# Reshaping a minibinder for a CdiI immunity protein domain

The surface covered by this binder consisted of short helical stretches and neighbouring loops, where aromatic rings lay among charged and polar side chains. It belonged to a CdiI immunity protein domain-containing protein from Mycobacteriaceae. The binder was a 64-residue minibinder with three helices.

Target sequence: MSDCPVPYDVEQFFGAYFHQDWPFEADDWQGIVDQYSGSATRTPRQLQTLATHIDELRGSCPDSELPTAMMDMGGFYDPRPEMTYTEWLGHVAERLRHHAATSDDSGASRTL

Starting binder: PSEEERREEYIILKIQLKEVLRELFKKRGIEASEDEIIDIVKVAFGRFNHEEVRKLIERLRKLL

Predicted complex (target, then binder):
């Protein structure tokens, strides 16, 4: 049981996109973040908000509690031993912000 | 089961669950985008194993 409060959008993101069979959707966690960010229904504002809430989670919750919090959300990614959960969550938030900035600034960088 | 068999089973169940949800929502007059349906399907796989998803599909079909 985790004592860390988790915002609803963070819980939905990890439960829906990092579910037990997530490896059949992408080769790595970056691919999952890209899949979420590339959906036609995501806006740059939604990506920025999610990134902010992930930063708040990793800033308020000790790293020792994050594995339990991830399990409670239904997330099946374990970044260890390569990264701590705190470090990994920081990279997820950064990648979401990158997508938001790229969508906001230019449509020309993706012309397939 | 091998990883390849599990992957194939995942693909089949994902399609079946998506289709039954789409039909159920349409029949009940519930507005739902494809992305919203996909999110529900993804959450189901986070909470249920494949056998449980199969049983869920069967129960949902009875509501059609």
């Amino acid at each position: 049981m985790s004592d860390c409060p988790v915002p609803y959008d963070v819980e939905q993101f990890f439960g829906a996109y990092f579910h037990q069979d997530w490896p059949f959707e992408a080769d790595d966690w970056q691919g999952i973040v890209d899949q979420y960010s590339g959906s036609a229904t995501r806006t740059p504002r939604q990506l920025q908000t999610l990134a902010t809430h992930i930063d708040e989670l990793r800033g308020s919750c000790p790293d020792s509690e994050l594995p339990t919090a991830m399990m409670d959300m239904g997330g099946f990614y374990d970044p260890r031993p390569e990264m701590t959960y705190t470090e990994w969550l920081g990279h997820v938030a950064e990648r979401l912000r990158h997508h938001a900035a790229t969508s906001d600034d230019s449509g020309a960088s993706r012309t397939l | 089961p091998s990883e390849e068999e599990r992957r194939e089973e995942y693909i089949i169940l994902k399609i079946q669950l998506k289709e039954v949800l789409r039909e159920l929502f349409k029949k009940r007059g519930i507005e739902a985008s494809e992305d919203e349906i996909i999110d529900i399907v993804k959450v189901a796989f986070g909470r249920f194993n494949h056998e449980e998803v199969r049983k869920l599909i069967e129960r949902l079909r009875k509501l059609l």

All structures and binding changes here reflected a model's prediction of each interface, and none was measured. At each step, a script made one or two swaps in the best design so far.

## 1. Y10→Q

The binder's Y10, on helix 1, rested against the target's H19, D21, F24 and E25 and hydrogen-bonded to H19 and E25. Predicted affinity for the Y10→Q variant fell sharply, and the starting design was retained. The variant could not be placed reliably on the target. Glutamine can form hydrogen bonds, but it probably could not replace the broad packing surface of the ring.

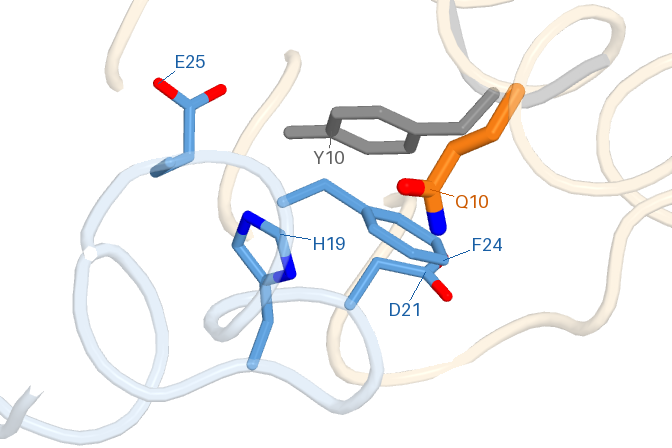
Y10→Q laid onto the earlier design's pose, with the old side chain gray, the new one orange, and target residues H19, D21, F24 and E25 blue. These views use one predicted model apiece and draw its polar contacts as dashes; some don't hold up in repeat predictions, and the text doesn't count them.

## 2. R6→Y

One turn earlier on helix 1, the binder's R6 formed a salt bridge with target D21 and leaned on target F24. Compared with the best design so far, R6→Y was predicted to reduce affinity, so it was dropped. Tyrosine still met F24, but losing the salt bridge was the likely cost. Elsewhere, binder E3 lost touch with target F24, while binder D35 gained a contact with target S39.

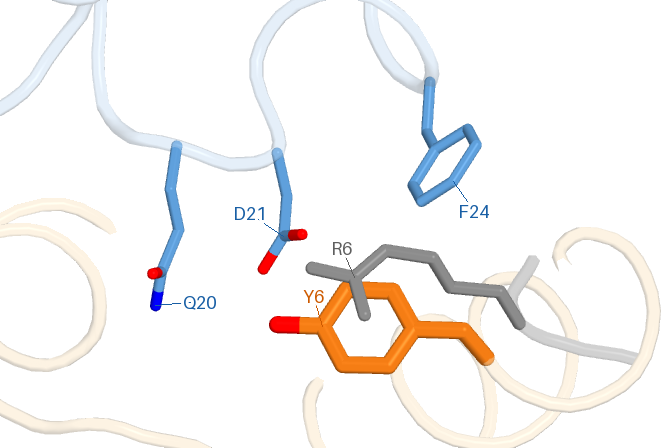
R6→Y beside target residues Q20, D21 and F24.

## 3. D35→E

The binder's D35, on helix 2, lay against T41 in a target loop. The predicted bottom line on D35→E was poorer binding, and aspartate stayed. No dependable structure of the complex emerged. Because the swap preserved the charge and added just one methylene, the result suggested that side-chain length mattered here.

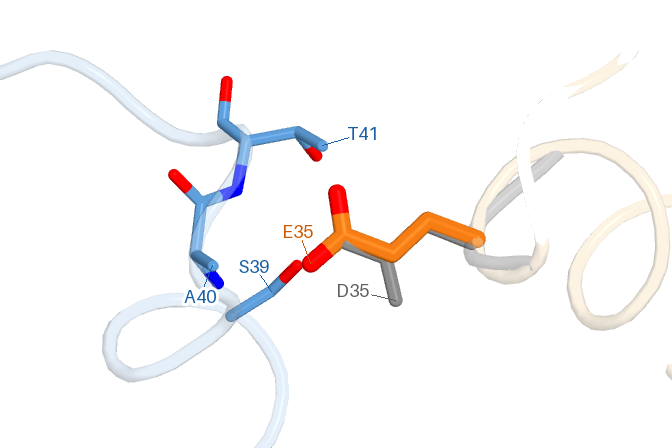
D35→E laid onto the earlier design's pose, near target residues S39, A40 and T41.

## 4. Y10→W and F45→M

This step changed two binder rings: Y10, which contacted target H19, D21, F24 and E25, and F45 on helix 2, which also pressed against H19. With Y10→W and F45→M, the complex was expected to form far less readily, and neither swap was kept. Its arrangement was uncertain. Tryptophan is bulkier than tyrosine and lacks its hydroxyl, while methionine has no ring, so either could have disturbed the fit around H19.

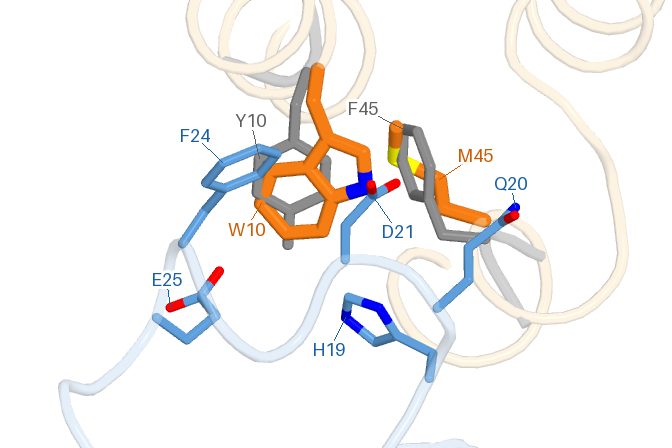
Y10→W and F45→M laid onto the earlier design's pose, with target residues H19, Q20, D21, F24 and E25.

## 5. K14→R and D35→N

The binder's K14, on helix 1, made a salt bridge with target E25, and its D35 touched target T41. The variant carrying K14→R and D35→N was modelled as a much weaker binder and was set aside. Its new contacts could not be read with confidence. Arginine kept a charge but changed its geometry, whereas asparagine kept a shape but removed its charge, and the step could not separate these effects.

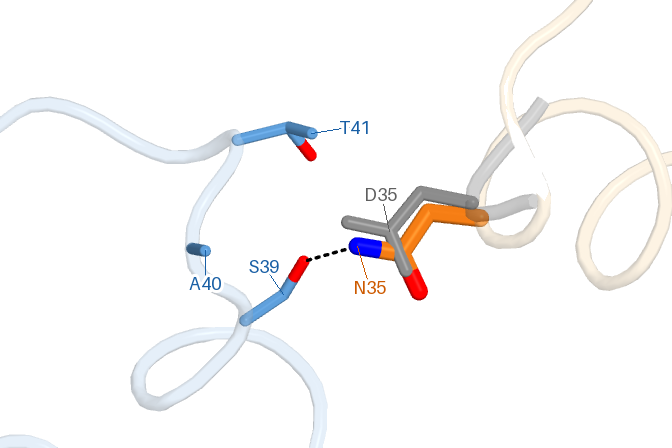
D35→N near target residues S39, A40 and T41.

## 6. E23→K and A44→V

Neither E23 on the binder's helix 1 nor A44 on its helix 2 touched the target consistently. Predicted affinity for the variant with E23→K and A44→V went up, and it became the best design so far. The new side chains made no lasting target contact either, so direct interactions did not explain the gain. A more positive binder may have suited this acidic target, or valine may have adjusted the binder's own packing, but neither swap was tested alone.

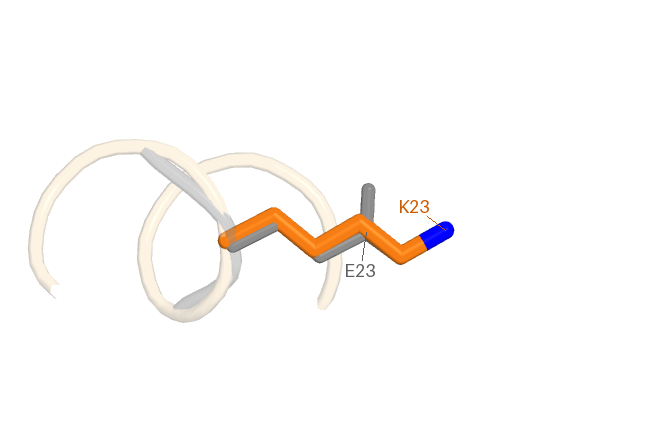
E23→K with the old binder laid onto the new pose and no target residue close enough to draw.

## 7. R7→K and E36→P

The binder's R7, on helix 1, lay against target F24, while E36 on helix 2 only grazed target T41. Together, R7→K and E36→P were predicted to reduce affinity greatly relative to the best design so far, and both were discarded. Lysine still met F24 and proline still grazed T41, leaving little in these contacts to explain the loss. Proline was a plausible suspect, since it lacks the backbone NH used in helical hydrogen bonds, although its effect was not isolated.

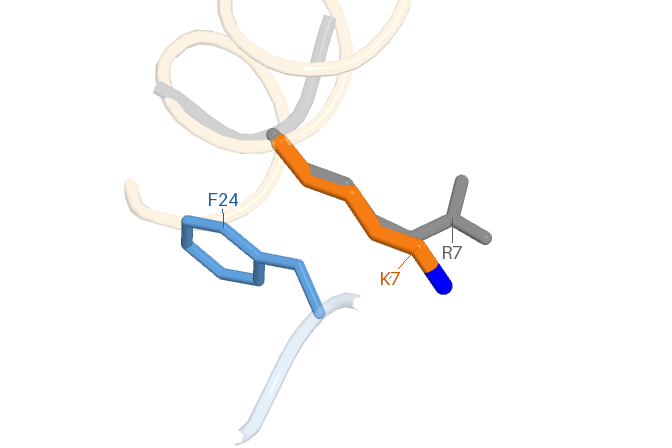
R7→K beside target residue F24.

## 8. F45→K and H50→K

The binder's F45 rested on target H19, and H50 on helix 3 both touched and hydrogen-bonded to target D21. The computed verdict on F45→K with H50→K was much poorer binding, so the pair was rejected. The binder had no trustworthy placement. Although lysine might complement the target's D21 in charge, flexible chains probably made poor substitutes for flat rings at one or both positions.

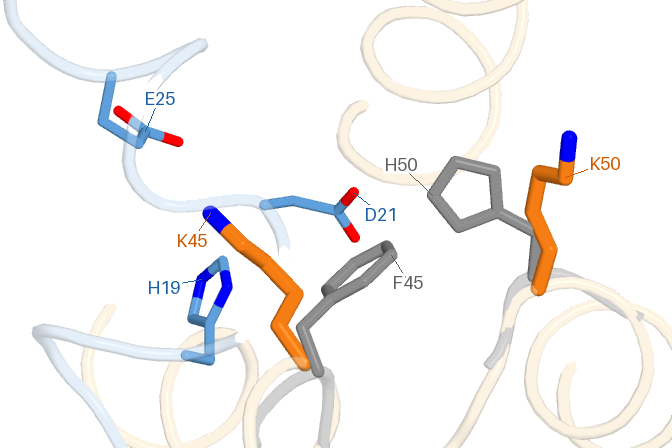
F45→K and H50→K laid onto the earlier design's pose, with target residues H19, D21 and E25.

## 9. R7→Q

This step changed only the binder's R7, which leaned on target F24. After R7→Q, the complex was expected to form about as readily as before, and the best design so far kept its arginine. Glutamine maintained the contact with F24. The position therefore seemed to supply a surface for the ring without needing a positive charge.

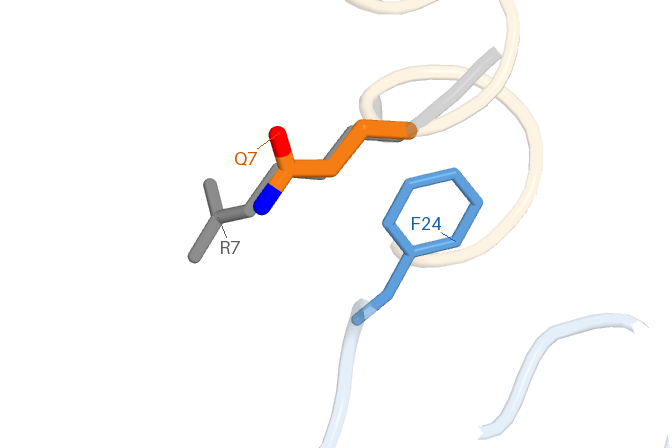
R7→Q beside target residue F24.

## 10. D35→L

In the best design so far, the binder's D35 now sat against target S39 and A40 and hydrogen-bonded to the backbone of A40. The D35→L variant was a far weaker binder in the prediction and was not carried forward. Its position on the target was unresolved. Leucine's side chain cannot accept a hydrogen bond, which probably left the loop backbone without its partner.

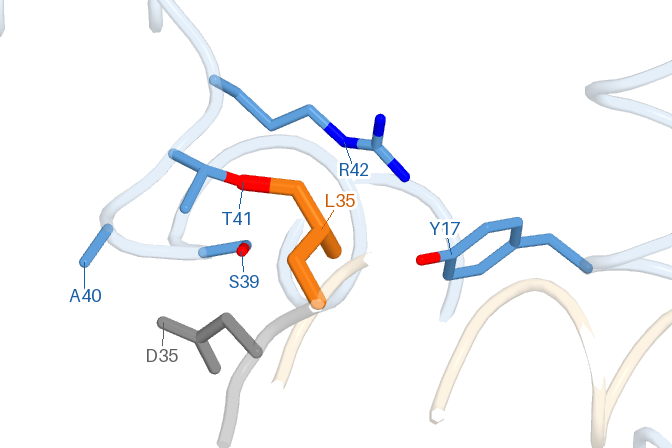
D35→L with target residues Y17, S39, A40, T41 and R42.

## 11. D39→V

A turn further along helix 2, the binder's D39 hydrogen-bonded to target Y17 and T41 and formed a salt bridge with target R42. Predicted affinity for the D39→V variant dropped steeply, so aspartate remained. No convincing bound arrangement was found. The likely reason was that valine's nonpolar side chain could make none of these interactions.

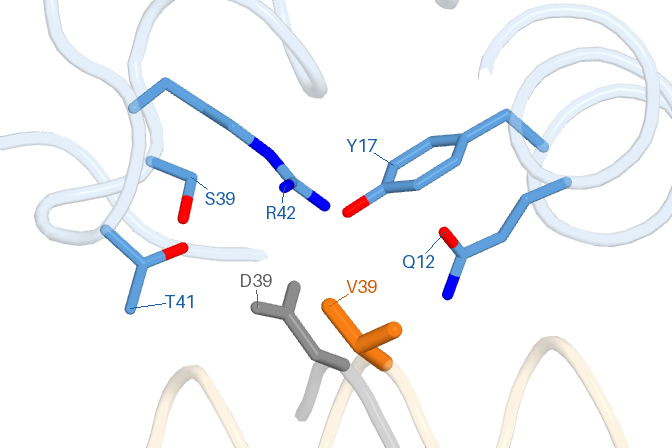
D39→V with target residues Q12, Y17, S39, T41 and R42.

## 12. R47→K

At the end of helix 2, the binder's R47 just brushed target Q12. Compared with the best design so far, R47→K was predicted to enhance affinity, and it joined E23→K and A44→V. Lysine had no persistent partner on the target, so no new contact accounted for the gain. A smaller side chain of the same charge may have been easier to accommodate at the rim.

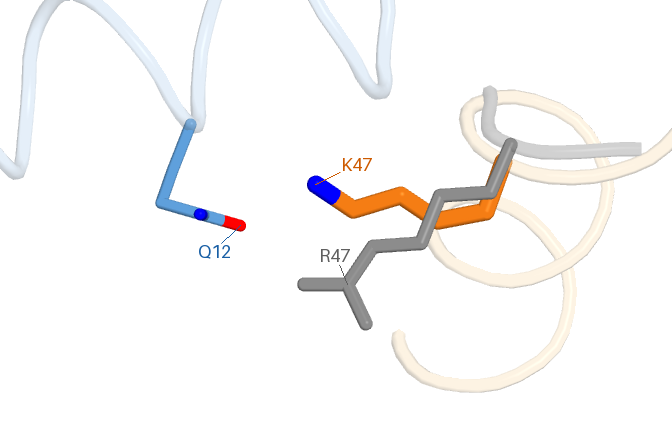
R47→K near target residue Q12.

## 13. F48→I

The binder's F48 lay in the loop between helices 2 and 3, without any regular target contact. For F48→I, the prediction came down to much poorer binding, and phenylalanine stayed. Isoleucine did not engage the target either, so the contacts offered no explanation. The ring may have supported the binder's fold, helping to position the nearby F45 and H50.

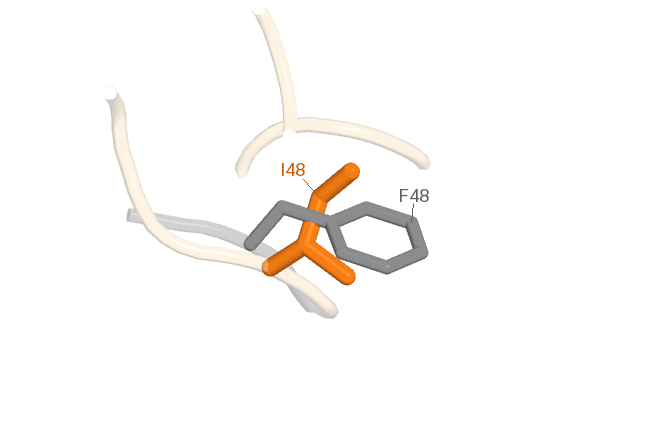
F48→I, with no target residue close enough to draw.

## 14. R7→M and K14→L

On helix 1, the binder's R7 touched target F24 and its K14 paired with target E25. With R7→M and K14→L, the complex was predicted to form much less readily, and both swaps were dropped. Methionine still lay against F24, but leucine scarcely reached E25. Since position 7 had tolerated glutamine, the lost salt bridge was the likelier cause, though methionine could have contributed.

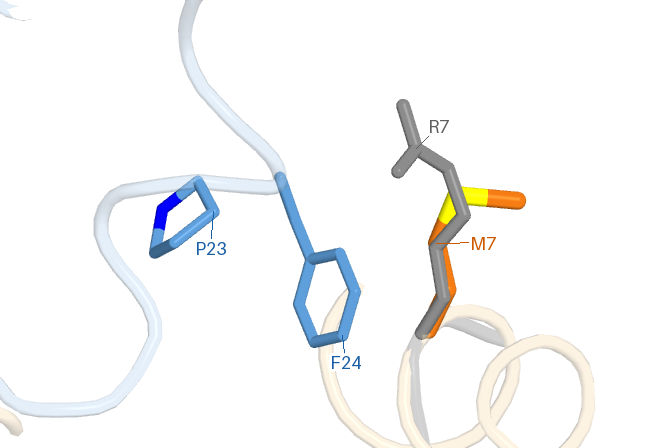
R7→M beside target residues P23 and F24.

## 15. D39→N

This swap put an amide in place of the binder's D39 carboxylate, the partner of target Y17, T41 and R42. As a variant of the best design so far, D39→N was computed to be a much weaker binder and was rejected. The modelled complex was too uncertain to inspect. Asparagine has nearly the same size as aspartate and can still hydrogen-bond, so this result and the valine result together pointed to a need for the charged group.

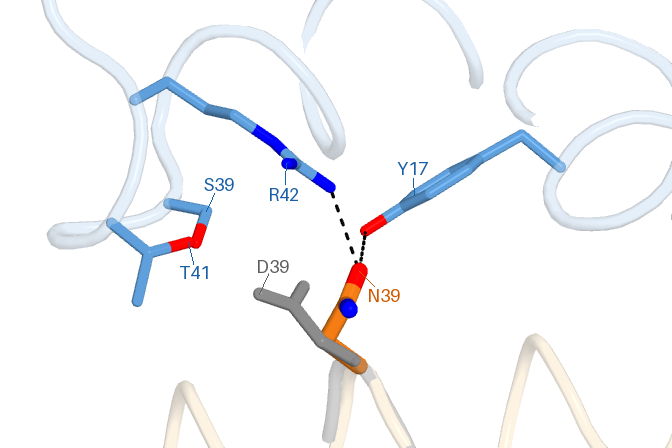
D39→N with target residues Y17, S39, T41 and R42.

## 16. Y10→Q

Y10→Q was now applied to a binder carrying K23, V44 and K47. Here its Y10 still nestled against target H19, D21, F24 and E25, with a hydrogen bond to E25. Predicted affinity again went far down, and tyrosine was kept. As in step 1, no reliable placement emerged, suggesting that gains elsewhere had not relieved the dependence on this ring.

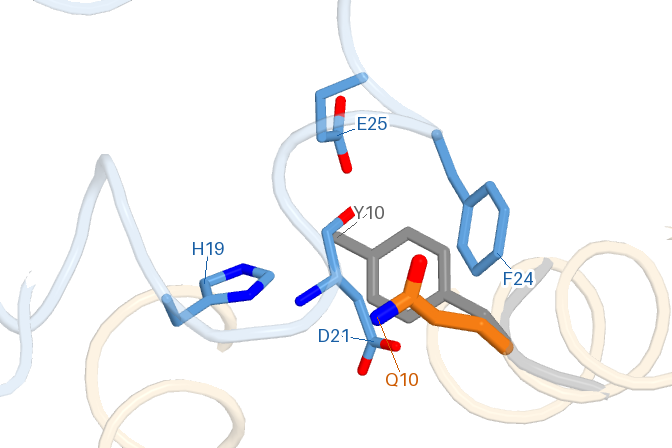
Y10→Q laid onto the earlier design's pose, among target residues H19, D21, F24 and E25.

## 17. I38→E

The binder's I38, on helix 2, had no sustained contact with the target. Relative to the best design so far, I38→E was predicted to enhance affinity, and it was adopted. The glutamate sat near target E25, a pairing of like charges that would ordinarily repel. However, binder K42 gained contact with E25 and formed a salt bridge to it in the resulting model. One helical turn away, E38 may have helped orient that lysine, although the contacts did not establish this.

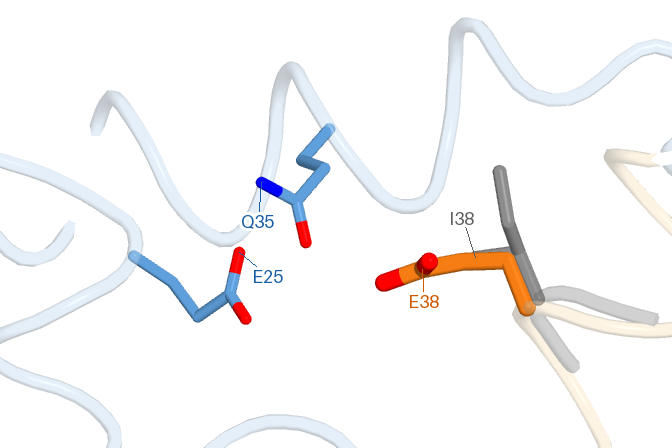
I38→E near target residues E25 and Q35.

## The final design

The best design overall combined E23→K, I38→E, A44→V and R47→K. It was predicted to bind far better than the starting design, and its interface was modelled with confidence.

Final binder: PSEEERREEYIILKIQLKEVLRKLFKKRGIEASEDEIEDIVKVVFGKFNHEEVRKLIERLRKLL

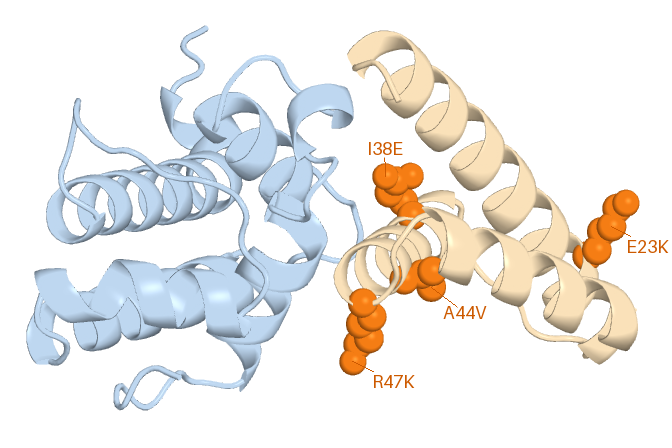
The whole final complex, with the target pale blue, the binder pale orange, and side chains that differ from the start as orange spheres.

## What this target wanted from a binder

Against the target's H19, D21, F24 and E25, the predictions favored a tyrosine at binder position 10 flanked by positive residues, with R6 reaching D21 and K14 reaching E25. They also favored keeping binder F45 against target H19 and binder H50 against target D21, although the evidence for positions 14, 45 and 50 came only from paired swaps. Binder position 7 accepted either arginine or glutamine.

Along helix 2, the predictions favored aspartate at both 35 and 39, the first meeting the backbone of target A40 and the second linking target Y17, T41 and R42. Binder K42, never swapped, contacted target A16, Y17, E25 and Q35, and glutamate was preferred to isoleucine beside it at position 38.

All the predicted gains came from positions that had made little or no target contact, though F48 showed that such positions were not always free to change. The predictions argued against replacing the binder's Y10 or F48, giving up its salt bridges, lengthening D35 or making it hydrophobic, and, less certainly, putting proline into helix 2.